Client: The target is a PRC-barrel domain containing protein from an unclassified Haladaptatus: MQEVTFSDSDVGKRVVDSRGEEIGMVAAVREGVAYINPEPGVFDKLQAKLGWEDQDEETYPLRTGHVDRITDDEIHLGRL

The starting antibody Fv, numbered sequentially along each chain, is: VH: EVQLVQSGAEVKKPGASVKVSCKASGYTFTRSFIHWVRQAPGQGLEWMGRINANSGKTNYAQKFQGRVTMTRDTSISTAYMELSRLRSDDTAVYYCARGFYNYWGQGTLVTVSS VL: QSVLTQPPSVSEAPRQRVTISCSGSSSNIRTGAVHWYQQLPGKAPKLLIYYNHNRAAGVSDRFSGSKSGTSASLAISGLQSEDEADYYCAAKDYSLRSTVFGGGTKLTVL

In silico complex, binder last:
């Protein structure tokens, strides 16, 4: 059973897609939710697939349903 | 290569305004925030605010609310910081920076003297 | 007066190791990421460490960062005279909705 919960220790991990392409970095964890600072161009390309709305903030929440696995260094997303 | 190039040094009298420019190159300007940070002589770094280069929406440090205006012109990839009603303790080097990565402007010295 | 607290100065002999501390709170360091900057005399700050422990491009592996709870630490091993500089920590403060800096630490290599 893969219950995904984020903690302070996940801040600073890279987020990668199913092909290993970099999505961004975990910038913060607030109330168990990871907030991603996206790499240049990722917002424009993947906004709809990741459920990200208006970009008046620098970071965006990562839905746990997108997460395939978490390692010491990276968060790996499943197919989007 | 990412570069942030700022306008030249300025000498101002108390009560005047100054507008510092920051021209960006080497990346898509509208995909990042530009932050403004100043450093008075012999002092540490002080965050002034940021602007979303895409929307133009700003967030200012409370200390500067009412005196600072941050704008940008996306057609020339340039951000601006204007500080009004200058006083001598506004003498500082003013930096623009893109996010937390290794991209700072060279700094613009603003000297406010009577 | 700084939201993040750093020692004003540290010193250590060449080839030794030094650490520079950065004390914050749950509204900044615990919740988010800490970045470290080196400022050589007369120069703009230069990113060393971003998101707690990631080294910026071109930064020697003698520099490392860590975070625990509401505190962060920059470690510099194998000290060289070229390391003499001011060092700043930075973080986003989610209560103030702003970037906060430490007061800076002057490193002297004796």
């Amino acid at each position: 059973m893969q219950e995904v919960t984020f903690s302070d220790s996940d801040v600073g991990k890279r987020v990668v897609d199913s092909r290993g392409e970099e999505i961004g970095m975990v910038a913060a964890v607030r109330e168990g939710v990871a907030y991603i600072n996206p790499e240049p161009g990722v917002f424009d390309k993947l906004q709809a697939k990741l459920g990200w709305e208006d970009q008046d903030e620098e970071t965006y929440p990562l839905r746990t349903g997108h997460v395939d696995r978490i390692t010491d260094d990276e968060i790996h997303l499943g197919r989007l | 290569e990412v570069q942030l190039v700022q306008s030249g040094a300025e000498v101002k009298k108390p009560g005047a305004s100054v507008k510092v420019s920051c021209k960006a190159s080497g990346y898509t300007f509208t995909r990042s925030f530009i932050h403004w940070v100043r450093q008075a002589p012999g002092q540490g770094l002080e965050w002034m605010g940021r602007i979303n280069a895409n929307s133009g929406k700003t967030n200012y440090a409370q200390k500067f609310q009412g005196r600072v205006t941050m704008t940008r012109d996306t057609s020339i990839s340039t951000a601006y910081m204007e500080l009004s009603r200058l006083r001598s303790d506004d003498t500082a080097v003013y930096y623009c920076a893109r996010g937390f990565y290794n991209y700072w402007g060279q700094g613009t010295l603003v000297t406010v003297s009577s | 007066q700084s939201v993040l607290t750093q020692p004003p100065s540290v010193s250590e002999a060449p080839r030794q190791r030094v650490t520079i501390s950065c004390s914050g709170s749950s509204s900044n360091i615990r919740t988010g990421a800490v970045h470290w900057y080196q400022q050589l005399p007369g120069k703009a700050p230069k990113l060393l460490i971003y998101y707690n422990h990631n080294r910026a491009a071109g930064v020697s592996d003698r520099f490392s960062g860590s975070k625990s709870g509401t505190s962060a630490s920059l470690a510099i091993s194998g000290l060289q005279s070229e390391d003499e500089a001011d060092y700043y920590c930075a973080a986003k403060d989610y209560s103030l909705r702003s970037t906060v800096f430490g007061g800076g630490t002057k490193l002297t290599v004796l």

Consultant: Every structure and effect on binding here comes from computation, not experiment.

Client: What do heavy-chain F33N and K57P do?

Consultant: Predicted binding is reduced, so the starting Fv remains the working design. Phe33 in CDR-H1 lies against the target's Asp56, Glu57 and Glu58, whereas Asn only grazes Glu58. In CDR-H2, Pro57 still touches Asp56 but lacks lysine's salt bridge. Either loss could matter.

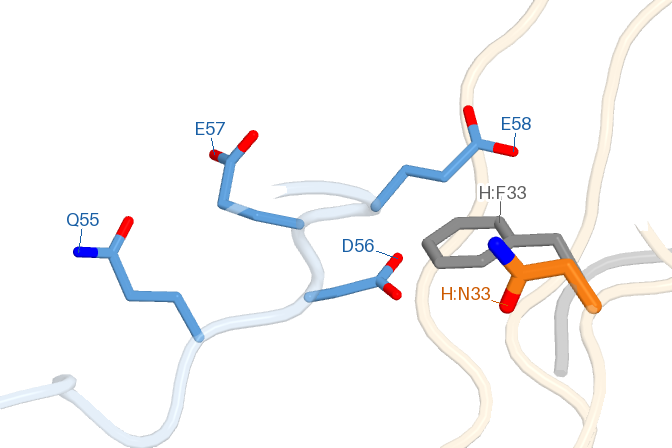
Heavy-chain F33N near target Gln55 to Glu58, with the old side chain gray, the new one orange and target residues blue. Each close-up shows one of several predicted models, with close polar atoms joined by dashes; the discussion ignores those that don't recur across predictions.

Client: And light-chain G32F?

Consultant: It underperforms in silico. Gly32 in CDR-L1 skims target Val11, Ala27 and Ala28. Phe settles against Ala28, but light-chain Tyr94 loses its hold there. Despite new contacts elsewhere, the ring may be too bulky.

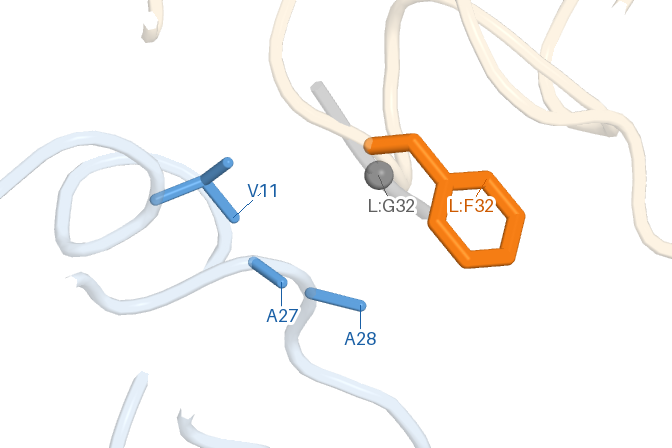
Light-chain G32F beside target Val11, Ala27 and Ala28.

Client: What about light-chain N52V?

Consultant: This design is predicted to bind more tightly and becomes the working design. Asn52 in CDR-L2 hardly reaches target Val11, while valine packs against it, probably a better match for that nonpolar side chain. Light-chain Tyr51 also gains packing on target Asn37.

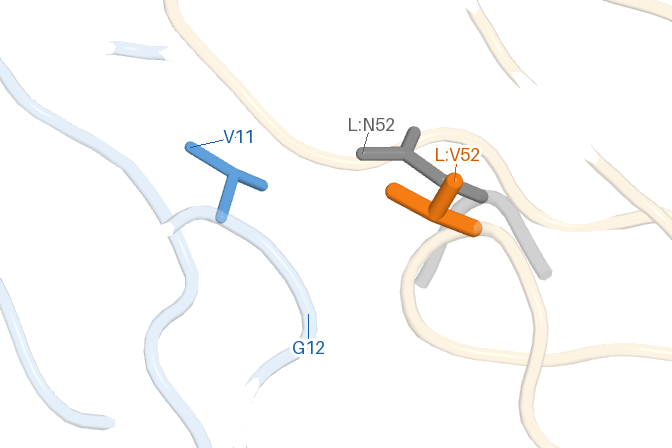
Light-chain N52V near target Val11 and Gly12.

Client: How does light-chain N54H fare?

Consultant: The modelled interaction gets stronger, and the mutation is kept. Histidine preserves asparagine's hydrogen bond to the backbone of target Gly12, and its ring also rests on Arg14 and Met25. That added surface plausibly explains the gain.

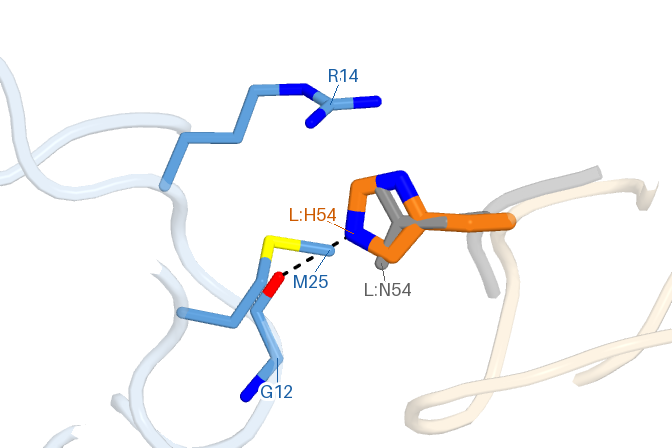
Light-chain N54H with target Gly12, Arg14 and Met25.

Client: Suppose heavy-chain F100H is paired with light-chain Y51R?

Consultant: Predicted binding is greatly reduced. In the working design, Phe100 in CDR-H3 leans on target Asn37, while Tyr51 covers Met25, Val26 and Ala27 and hydrogen-bonds to Asn37. The variant has no reliable pose, so its contacts are unknown.

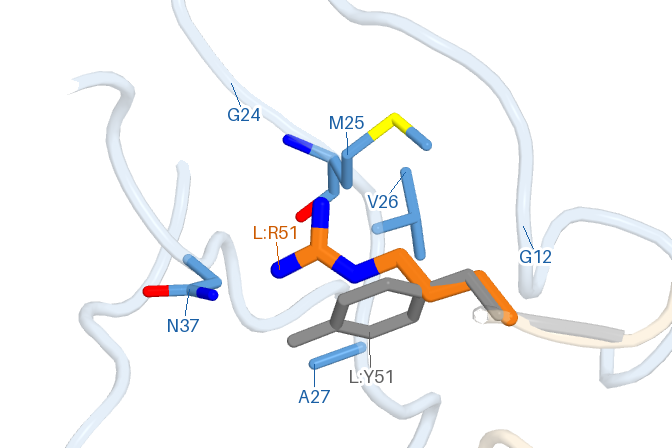
Light-chain Y51R, laid onto the earlier pose, near target Met25 to Ala27 and Asn37.

Client: And light-chain Y51R with heavy-chain N52R?

Consultant: It is far inferior by the score, again with an uncertain pose. Heavy-chain Asn52 only brushes target Gln55 and Asp56 beforehand. Suspicion falls on the shared Y51R, which puts a charge on a largely nonpolar patch, but it is never tried alone.

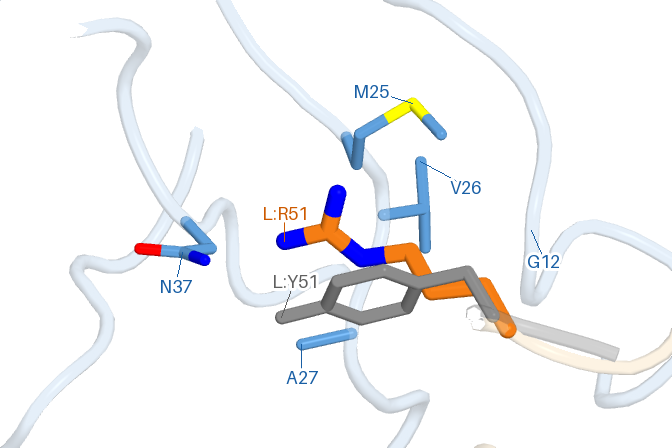
Light-chain Y51R, laid onto the earlier pose, beside target Gly12, Met25 to Ala27 and Asn37.

Client: What comes of light-chain T31I and G32A?

Consultant: Predicted binding is improved, and both join the working design. Like threonine, Ile31 touches target Arg30 and forms a backbone hydrogen bond with Val29. Ala32 makes the same faint contacts as glycine. Nearby, light-chain Ala33 and Val52 gain packing on target Ala27 and Val11, respectively. The loop may sit more snugly, though neither mutation can be credited separately.

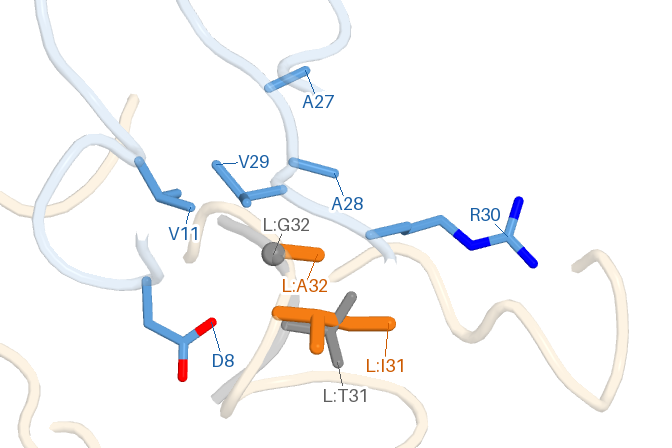
Light-chain T31I and G32A near target Val11 and Ala27 to Arg30.

Client: How about light-chain Y94R?

Consultant: The modelled interaction gets weaker. Tyr94 in CDR-L3 lies on target Ala28 and Arg30. Arginine gives up Ala28 and brings its positive charge close to Arg30, so repulsion probably contributes.

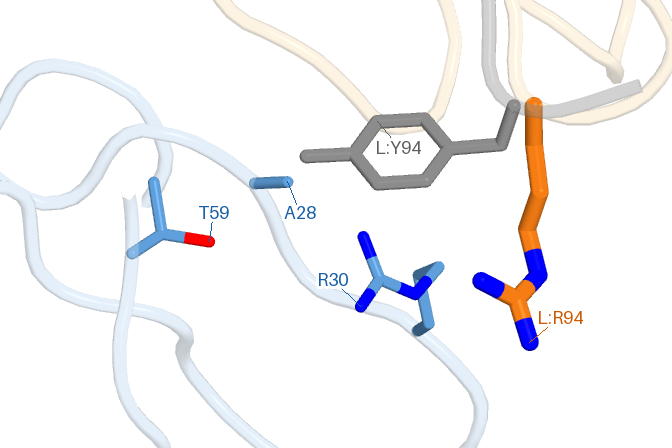
Light-chain Y94R near target Ala28, Arg30 and Thr59.

Client: What happens with light-chain Y51F and H54N?

Consultant: Predicted binding is about unchanged, so neither is adopted. Phe51 still covers target Met25 and Ala27 but loses Val26 and the hydrogen bond to Asn37. Asn54 makes only slight contact with Gly12 and Met25. New contacts along target Asp56 and Glu57 may offset these losses.

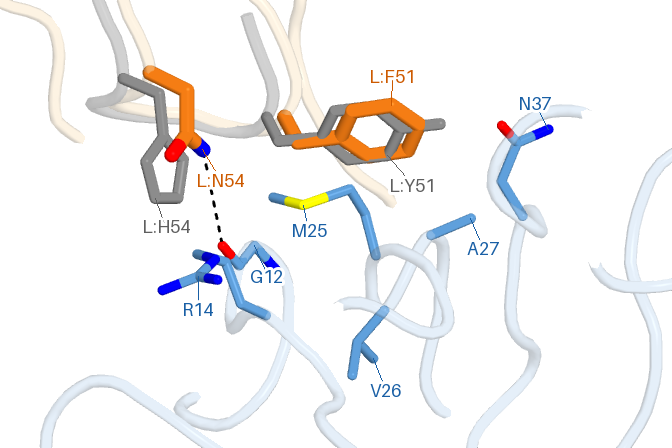
Light-chain Y51F and H54N with target Gly12, Arg14, Met25 to Ala27 and Asn37.

Client: And light-chain H53K?

Consultant: It performs about equally in silico and is not kept. His53 grazes target Gly12, whereas lysine forms a salt bridge with Asp73. Meanwhile, heavy-chain Lys57 loses its bridge to target Asp56, perhaps cancelling any benefit.

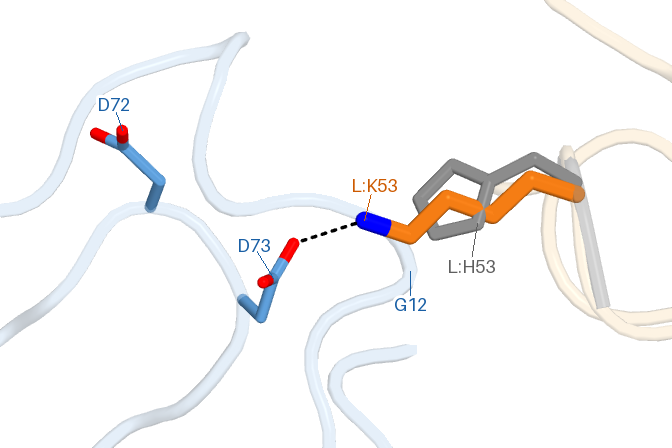
Light-chain H53K near target Gly12, Asp72 and Asp73.

Client: What if heavy-chain Y101L accompanies light-chain H53K?

Consultant: The modelled interaction stays about the same, as does the working design. Lys53 again reaches target Asp73, while Leu101 in CDR-H3 lacks tyrosine's hydrogen bond to Glu39. That bond appears dispensable here, although other contacts shift too.

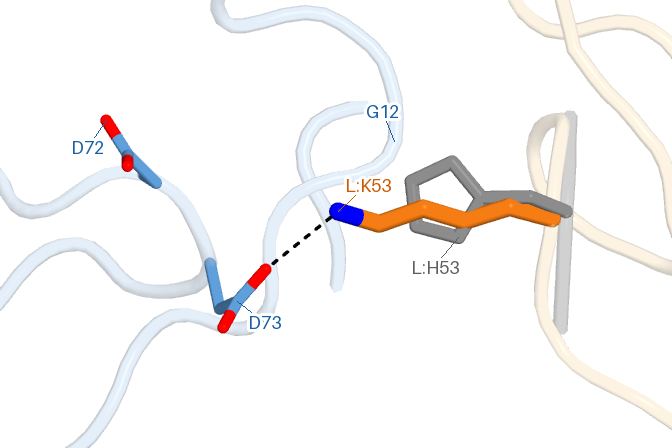
Light-chain H53K beside target Gly12, Asp72 and Asp73.

Client: What does light-chain H54E do?

Consultant: This design is predicted to bind much more weakly. Glutamate retains target Met25 but loses the Gly12 hydrogen bond and Arg14 packing, and forms no salt bridge in return. Light-chain Val52 also slips off target Val11. Since neutral asparagine is tolerated alongside Y51F, negative charge against this acidic target may be the trouble.

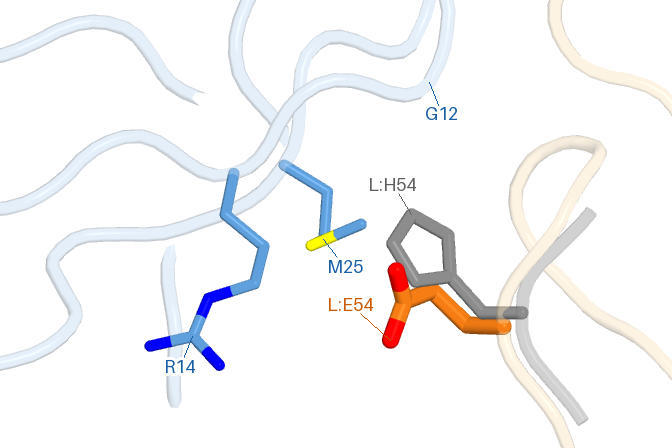
Light-chain H54E with target Gly12, Arg14 and Met25.

Client: How do heavy-chain F33I and K57W compare?

Consultant: The pair is inferior by the score. Ile33 keeps phenylalanine's contact with target Glu58 but not Glu57, and Trp57 has no stable contact where lysine bridges to Asp56. Both cover less of the acidic loop, so the blame cannot be divided.

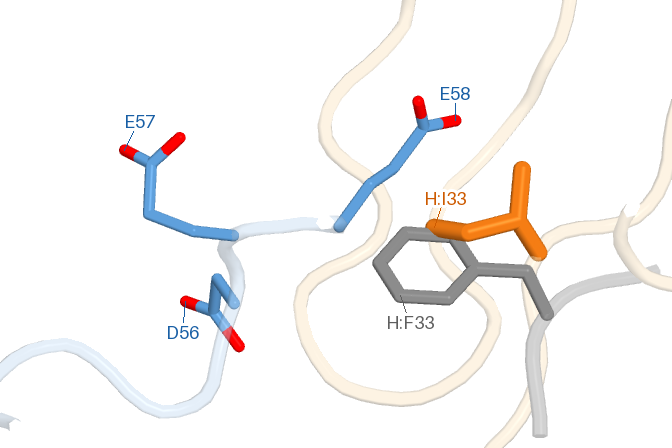
Heavy-chain F33I near target Asp56, Glu57 and Glu58.

Client: And heavy-chain R31S with light-chain A32G?

Consultant: Together they underperform in silico. Ser31 loses arginine's salt bridge to target Asp44 and its packing on Gly41. With glycine restored, light-chain Ala33 and Val52 lose the packing gained earlier. That suggests Ala32 helps seat its neighbours, but the lost bridge could also explain the result.

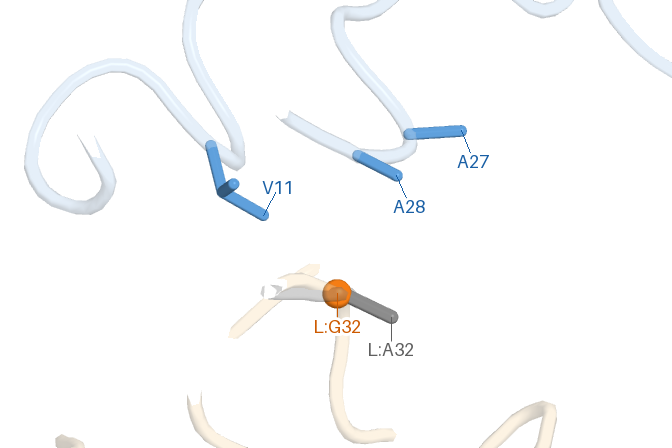
Light-chain A32G beside target Val11, Ala27 and Ala28.

Client: What about heavy-chain S55G and F100I?

Consultant: Predicted binding barely moves, and neither is carried forward. Gly55 drops serine's hydrogen bond to target Asp56, and Ile100 drops phenylalanine's packing on Asn37. Both contacts seem to contribute little.

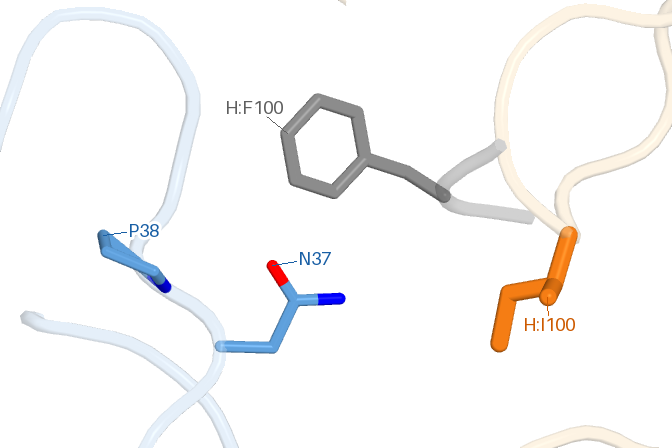
Heavy-chain F100I near target Asn37 and Pro38.

Client: How do heavy-chain R50H and K57R fare?

Consultant: They are roughly level by the score, so the working design stands. His50 in CDR-H2 only grazes target Glu58, and Arg57 touches Asp56, but both original salt bridges disappear. Exposed ion pairs can be worth little because water competes for them.

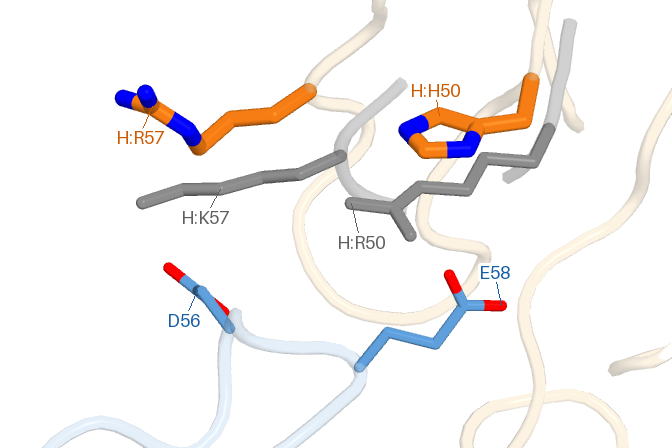
Heavy-chain R50H and K57R with target Asp56 and Glu58.

Client: And light-chain R30H?

Consultant: Predicted binding is essentially unchanged, and arginine stays. Histidine replaces the salt bridge to target Asp8 with a hydrogen bond and packing, apparently an even trade.

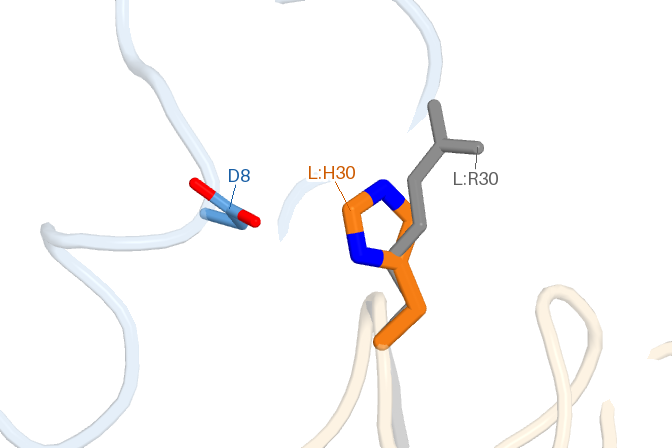
Light-chain R30H beside target Asp8.

Client: What about heavy-chain R50Y with light-chain I31R?

Consultant: The modelled interaction gets weaker. Tyr50 exchanges the bridge to target Glu58 for a hydrogen bond to Asp56's backbone. Light-chain Arg31 keeps the backbone bond to target Val29 but loses packing on Arg30, a like charge. The earlier tolerance of heavy-chain His50 points tentatively to I31R.

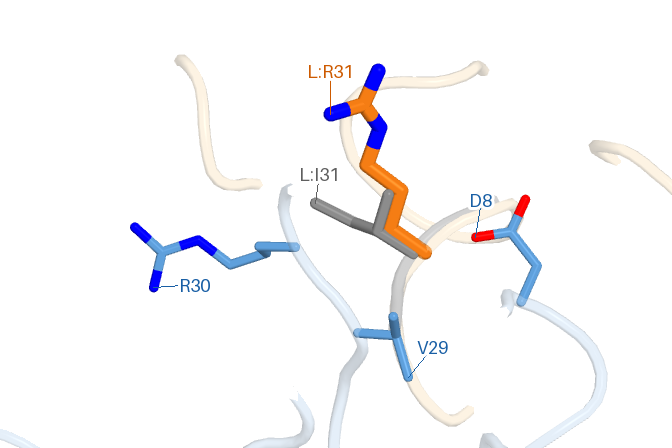
Light-chain I31R near target Asp8, Val29 and Arg30.

Client: Which design is best overall?

Consultant: The one carrying light-chain T31I, G32A, N52V and N54H. It far outperforms the start in silico, with a confidently predicted interface: VH: EVQLVQSGAEVKKPGASVKVSCKASGYTFTRSFIHWVRQAPGQGLEWMGRINANSGKTNYAQKFQGRVTMTRDTSISTAYMELSRLRSDDTAVYYCARGFYNYWGQGTLVTVSS VL: QSVLTQPPSVSEAPRQRVTISCSGSSSNIRIAAVHWYQQLPGKAPKLLIYYVHHRAAGVSDRFSGSKSGTSASLAISGLQSEDEADYYCAAKDYSLRSTVFGGGTKLTVL

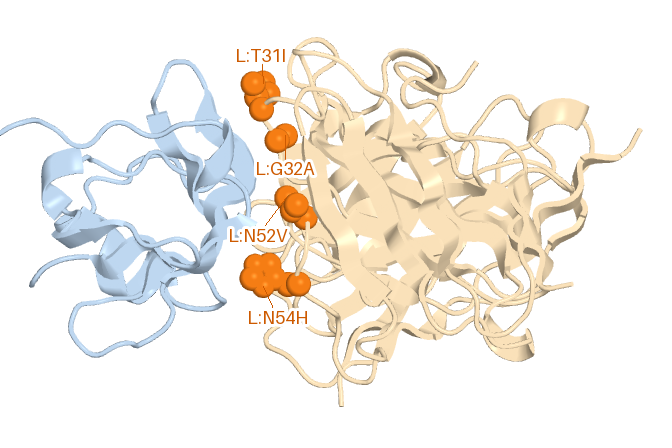
The final complex, with the target pale blue, the binder pale orange and side chains that differ from the start as orange spheres.

Client: So what does this target want from a binder?

Consultant: The predictions favor close light-chain packing around target Val11 and Met25 to Arg30. That means nonpolar Val52, an aromatic ring at 51, Tyr94, and His54 reaching target Gly12, Arg14 and Met25. Ile31 with a small Ala32 suits the spot where CDR-L1 pairs with the target's backbone.

On the heavy chain, they favor keeping Phe33 and a positive residue at 57 against target Asp56 to Glu58, and Arg31 near Asp44, though that evidence comes from paired mutations. Adding a salt bridge need not help.

On the light chain, they disfavor a bulky ring at 32, glutamate at 54, arginine at 94 and, less certainly, arginine at 31 or 51.